# Mutating a minibinder against Mammalian ependymin-related protein 1

The target was Mammalian ependymin-related protein 1, from Mollusca.

Target sequence: MKYLLLALTVTAVAGQLPLPCTSPRQFESRFARFDREKNFQEFAKVSYDEDQKRVREIEEVAIGSTKDYYDVLYLHNIGIEYRFNLRTRKCNVTTISKTFIPFSVPGFAKFAGQGNIGVAGFTNEHVDIQLFEGKTPEGHPLFISVTSPDCFPVNFGYYSPTVGYDHRNFYDVTVGIRDPNVFIPPSECIQ

Starting binder: MTDEEFFEKMKKKAKEIAEKYGYDKLEPISGTIINGNFYVTIFIIKYDEDGNFVEAEQLLFRKKR

A model of the two together, with the target as the first chain:
């Protein structure tokens, strides 16, 4: 992911900069997260609904040699997180303490660069990427890179003192929610 | 070129990149159709001798229509 950021170059047509494009407001995808300092890896399948602020993640999480598997449902409009451990079959139901941060290009974001992901010198196989940057009203930096012209999320980064750094690498993005029942909590989470 | 032929070609390229820069693993690997275009995503990941994560790069390719 550092290579993606290092490979981006700033190019702009004089007097015209790309404006934020419209990302899908509902999509399903996979993502990967890596953090060397924590010896952390995560691979997840996600169902994302921006309009209803609902996120379902099926997570494989590794810290060192220890792996665990979670089925997590965030229902931000009612402030509830259902975290079901697929190995132990135990469900934690808690209050969401974190603000919903969309996996999309915010209207206030500014163009910060253009580049590609792929192998340099193979122009017919590369994917054009646009990088947008911004800050939340609370002043926390965020960035998102998207495919051009389709505007599908590729990389998302967010930092705050309380959350730390959250950098996600999206792939296998498909528009829409195939089965809306993915936003119903597992039965093990409901008494 | 078919989506399958493109997929195998991009895997070969990713293997070459991984060997050149000392990456150990090519996973996840996936191919997906988005808006009629075929995309290939390949992560190349480096681990140390104890199996701990060191670094990863995402490679993304698109077959033009």
């Amino acid at each position: 992911m550092k290579y993606l950021l290092l490979a981006l170059t700033v190019t702009a047509v004089a007097g015209q900069l790309p404006l934020p494009c419209t990302s899908p407001r509902q999509f399903e995808s996979r993502f990967a997260r890596f953090d060397r300092e924590k010896n952390f890896q995560e691979f997840a399948k996600v169902s994302y609904d921006e309009d209803q602020k609902r996120v379902r993640e099926i997570e494989e999480v590794a810290i060192g040699s220890t792996k665990d598997y979670y089925d997590v449902l965030y229902l931000h409009n009612i402030g509830i997180e259902y975290r079901f451990n697929l190995r132990t079959r135990k469900c934690n139901v808690t209050t969401i303490s974190k603000t919903f941060i969309p996996f999309s290009v915010p209207g206030f974001a500014k163009f910060a660069g253009q580049g590609n992901i792929g192998v340099a010198g193979f122009t017919n196989e590369h994917v054009d990427i646009q990088l947008f940057e911004g800050k939340t009203p609370e002043g926390h930096p965020l960035f998102i890179s998207v495919t051009s012209p389709d505007c599908f999320p590729v990389n998302f980064g967010y930092y705050s003192p309380t959350v730390g750094y959250d950098h996600r690498n999206f792939y296998d993005v498909t528009v829409g929610i195939r089965d809306p029942n993915v936003f119903i909590p597992p039965s093990e989470c409901i008494q | 070129m078919t989506d399958e032929e493109f997929f195998e070609k991009m895997k070969k390229k990713a293997k070459e990149i991984a060997e050149k820069y000392g990456y150990d693993k090519l996973e996840p690997i996936s191919g997906t159709i988005i808006n009629g275009n075929f995309y290939v995503t390949i992560f190349i990941i480096k681990y140390d001798e104890d199996g701990n994560f060191v670094e990863a790069e995402q490679l993304l390719f698109r077959k033009k229509r």

All structures and binding outcomes here were predicted by computer, not measured.

## Round 1: P28A/T32S

With P28A/T32S included, the binder was predicted to underperform the running best, at this point the starting design. Its loop residue P28 had rested against target F43 and Y171, while T32, on strand 1, hydrogen-bonded to target D172. Both replacements were smaller and may have covered these residues less well, but the mutant could not be placed reliably on the target. It was dropped.

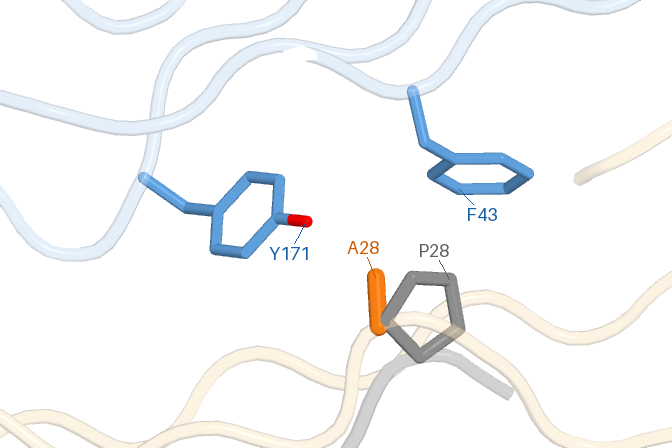
Binder P28A beside target F43 and Y171, with the old side chain gray, the new one orange and target residues blue. Each close-up shows one of several predicted models, with close polar atoms joined by dashes; the text goes by what most predictions agree on, which may be fewer bonds.

## Round 2: N52D/F53I

The predicted effect of N52D/F53I on affinity was detrimental. In this binder loop, N52 and the backbone of F53 had hydrogen-bonded to target N39, and the F53 ring lay against target F34, R36 and Q41. Aspartate lacks asparagine's side-chain hydrogen-bond donor, and isoleucine branches close to the backbone. Either might have disturbed the loop, though the new contacts were uncertain. Neither was kept.

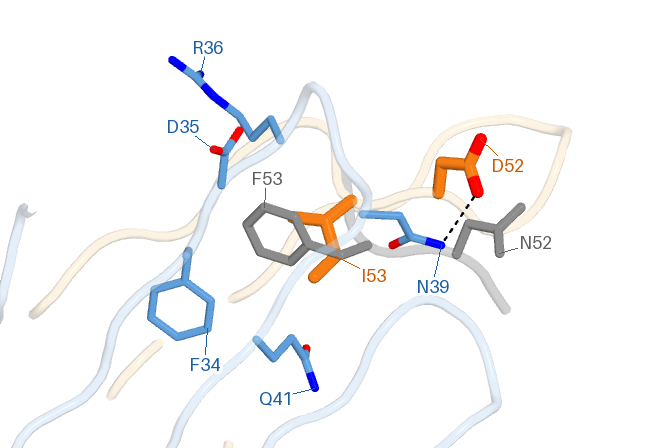
Binder N52D/F53I with target F34, R36, N39 and Q41.

## Round 3: K13I/P28F

After K13I/P28F, the binder showed a large loss in predicted affinity, and the pair was discarded. K13, on helix 1, had touched target F122 and formed a salt bridge with target E125. Isoleucine removed that charge, while phenylalanine replaced the compact proline next to target F43 and Y171. Without a dependable model of the complex, the two effects could not be separated.

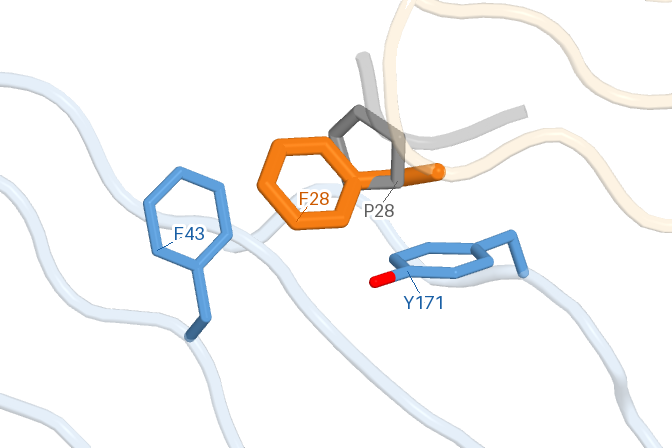
Binder P28F beside target F43 and Y171.

## Round 4: Y47A/N52K/E57V

Following Y47A/N52K/E57V, the binder was expected to bind more weakly. Y47, on strand 2, had hydrogen-bonded to target Q41, and N52 to target N39; E57, on strand 3, had no lasting contact. Disrupting those bonds was a plausible cost, although the mutant's position remained unresolved. The starting design stayed.

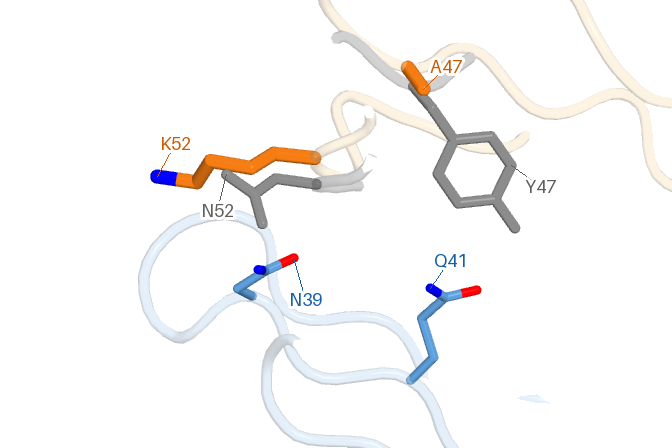
Binder Y47A/N52K with target N39 and Q41.

## Round 5: F6Y/V54G/K64N

As long as it carried F6Y/V54G/K64N, the binder was predicted to trail the running best. F6, on helix 1, had leaned on target E125, whereas V54 only grazed target R36, and K64 target T123 and N124. Glycine might have loosened strand 3, but no trustworthy structure emerged to support this. All three were set aside.

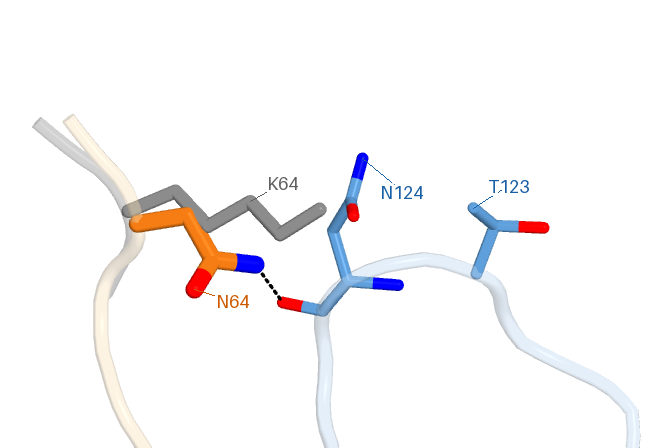
Binder K64N near target T123 and N124.

## Round 6: M10N/P28V/R62S

The computed effect of M10N/P28V/R62S on affinity was unfavorable, so it was not kept. M10, on helix 1, had lain against target E125, and R62, on strand 3, paired with that residue backbone to backbone. Serine could in principle preserve such a bond, but the new arrangement was unclear. Another setback involving P28 suggested that its rigid ring suited the loop, although it never changed alone.

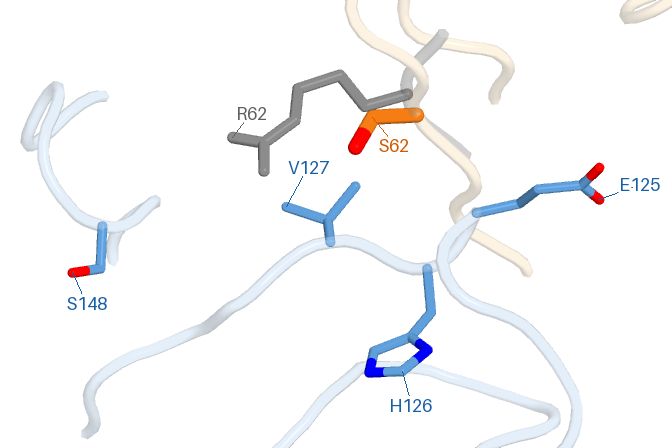
Binder R62S with target E125, H126, V127 and S148.

## Round 7: I17A/G31K/T32N

After I17A/G31K/T32N, the binder showed a predicted gain in affinity over the running best. On strand 1, N32 stayed against target D172 but traded threonine's hydrogen bond to it for one to the backbone of target V173, perhaps because the amide reached farther. K31 brushed target D172, and A17, on helix 1, lost a faint contact with target V119. Binder Y47 also settled against target Q41. No single mutation could be credited, and all three were carried forward.

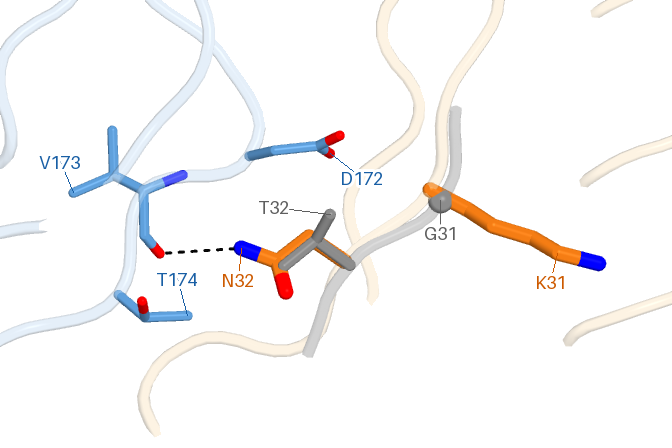
Binder G31K/T32N beside target D172, V173 and T174.

## Round 8: I45L/F53W

Following I45L/F53W, modelled binding was weaker. L45, on strand 2, met target F34 just as isoleucine had. W53 retained contact with target F34, D35, R36 and Q41, but the backbone hydrogen bond to target N39 gave way to a bond with the backbone of target F40. Binder Y47 also lost its packing against target Q41. The larger ring may have shifted this region, and the pair was rejected.

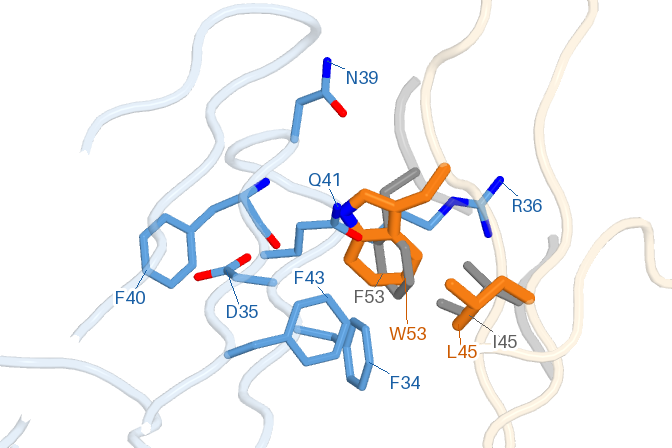
Binder I45L/F53W with target F34, R36, N39, F40 and Q41.

## Round 9: N32G/N52H/F53G

With N32G/N52H/F53G included, the binder was predicted to fall far below the running best. The glycines removed the amide that had reached target V173 and the ring that had covered target F34 and R36, while histidine replaced a partner of target N39. No reliable complex was obtained, but stripping side chains from two patches probably contributed. The mutations were discarded.

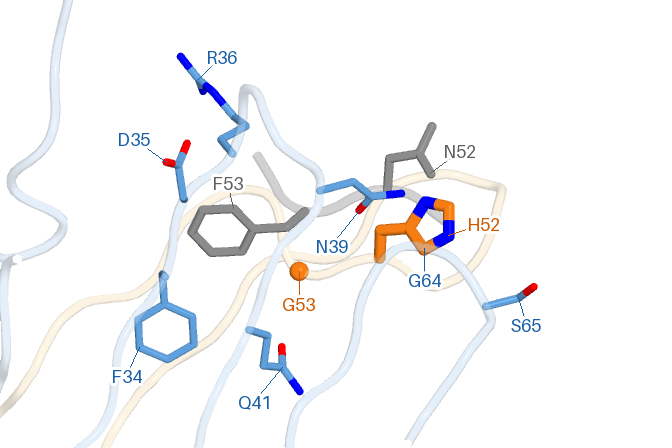
Binder N52H/F53G near target F34, R36, N39 and Q41.

## Round 10: F53L/E57R

Essentially no effect on affinity was expected from F53L/E57R. L53 kept its contacts with target F34 and R36 and its backbone bond to target N39, while losing target D35 and Q41. R57 only skimmed target G118. An aromatic ring thus seemed dispensable at binder position 53, unless R57 compensated for its loss. The running best was unchanged.

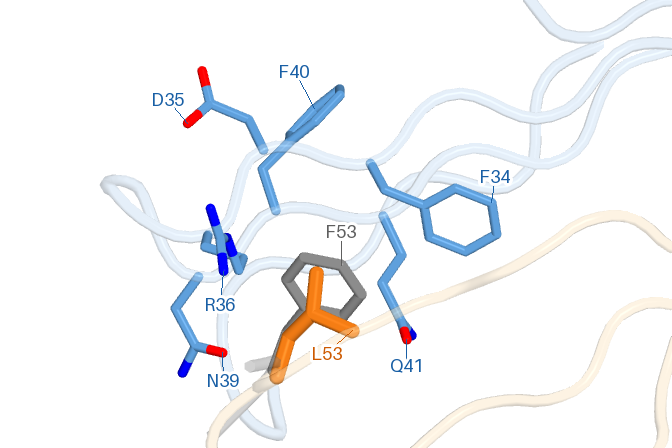
Binder F53L with target F34, D35, R36, N39 and Q41.

## Round 11: Y23G/N37H/R62W

After Y23G/N37H/R62W, computed affinity fell sharply, and the mutant was dropped. The binder's loop residue Y23 had made no stable contact, N37 on strand 2 lightly touched target D150, and R62 held target E125 through its backbone. These contacts did not explain so large a loss, and the new ones could not be established.

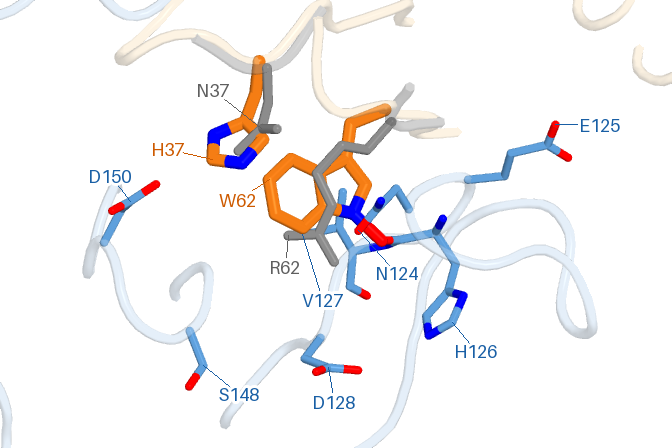
Binder N37H/R62W with target E125, S148 and D150.

## Round 12: S30R/F61L/K64D

Following S30R/F61L/K64D, the binder was predicted to bind much more weakly. S30, on strand 1, had sat against target Y171 and hydrogen-bonded to target D172. F61, on strand 3, had covered target G118 and V119, while K64 scarcely reached target N124. Arginine may have crowded the first site, or leucine underfilled the second, but the bound geometry was uncertain. None was retained.

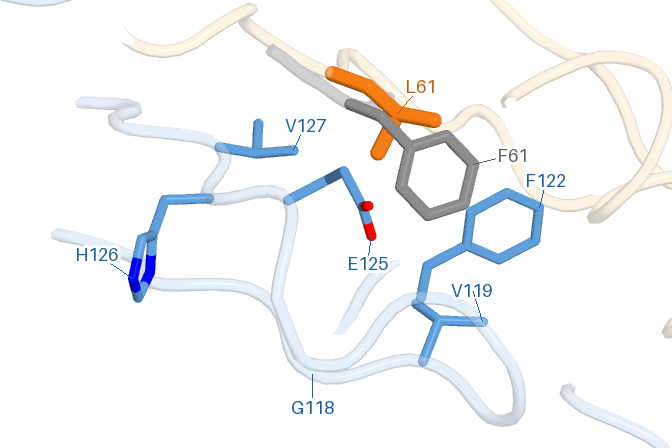
Binder F61L near target G118, V119, F122 and E125.

## Round 13: K15E/L26I/I45R

Carrying K15E/L26I/I45R, the binder was predicted to outbind the running best. R45 preserved isoleucine's contact with target F34, reached target F43 and hydrogen-bonded to target Q41, although binder F53 lost touch with target D35. Arginine can lay its long chain along aromatic rings while its tip donates hydrogen bonds, which plausibly suited this patch. E15, on helix 1, and I26, in a loop, made no persistent target contact but could have helped indirectly. All three were kept.

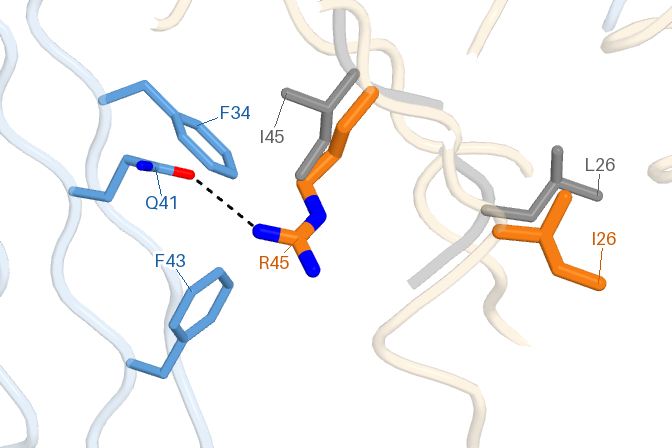
Binder L26I/I45R with target F34, Q41 and F43.

## Round 14: K13I/T41S

The predicted effect of K13I/T41S on affinity was beneficial, and both were carried forward. I13 gave up the salt bridge to target E125 and nestled against target F122 and T123, a reasonable setting for a nonpolar side chain. On strand 2, the smaller S41 largely withdrew from target Y171. Binder Y39 gained packing against target D150 and F152, while binder Q58 lost its hydrogen bond to target N155.

K13I had also appeared in round 3, so P28F became the likelier cause of that loss, although the surrounding sequence differed.

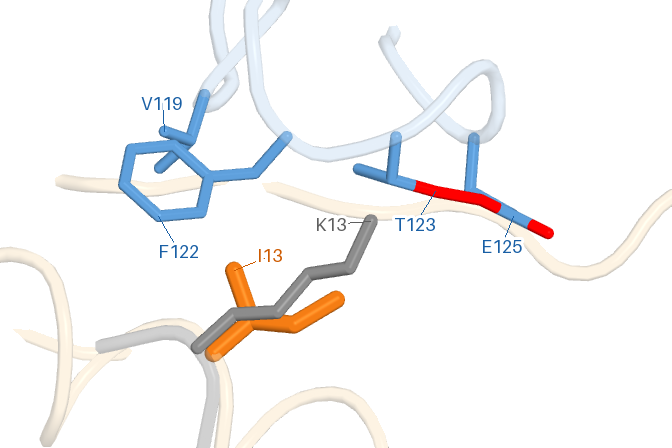
Binder K13I beside target V119, F122, T123 and E125.

## Round 15: N32Y/R45V

After N32Y/R45V, the binder showed a loss in modelled affinity. Y32 spread over target Y171, D172 and V173 but lacked the hydrogen bond to the V173 backbone. The short V45 no longer engaged the target, binder Y47 lost its hold on target Q41, and binder Y39 its packing against target D150. The added aromatic surface apparently could not offset these losses, and neither mutation was kept.

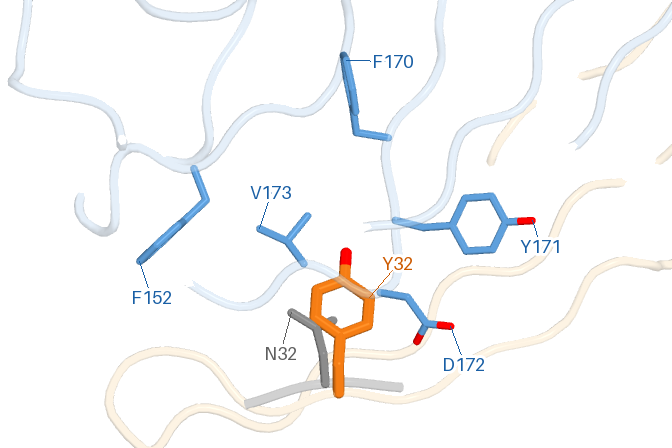
Binder N32Y with target Y171, D172 and V173.

## The final design

The overall best came from round 14 and combined K13I/K15E/I17A/L26I/G31K/T32N/T41S/I45R. It was predicted to bind far better than the starting design, with a confidently modelled interface.

Final binder: MTDEEFFEKMKKIAEEAAEKYGYDKIEPISKNIINGNFYVSIFIRKYDEDGNFVEAEQLLFRKKR

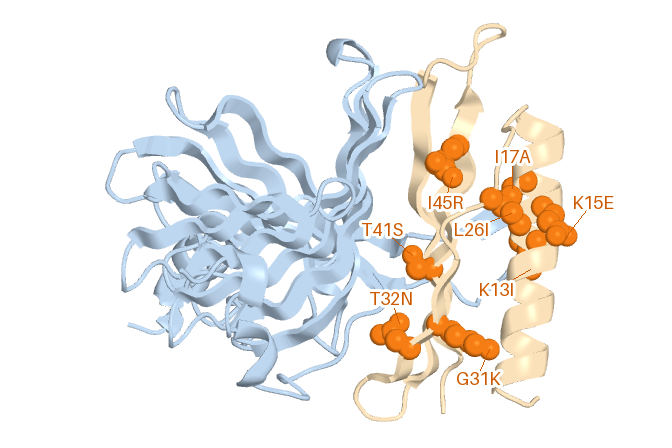
The final complex, with the target pale blue, the binder pale orange and side chains that differ from the start as orange spheres.

## What the predictions favored

Around target F34, Q41 and F43, the predictions favored nonpolar packing combined with hydrogen bonds. The binder supplied these through its own F43, a long arginine at 45, tyrosine at 47, and phenylalanine or possibly leucine at 53, with N52 bonding to target N39.

Along target Y171 to V173, they favored compact binder residues: proline at 28, serine at 30 and an asparagine at 32 that reached the target backbone. Binder I34, N35, N37 and Y39 surrounded target D150. Near target V119 to E125, the preferred binder surface was nonpolar, built from F6, M10, I13 and F61, beside a backbone hydrogen bond from R62.

The changes to avoid appeared to be bulky residues at binder positions 28 and 30, loss of the amides at 32 and 52, short side chains at 45 and 47, and glycine, isoleucine or tryptophan at 53. Because every round combined mutations, these preferences for individual positions remained inferences.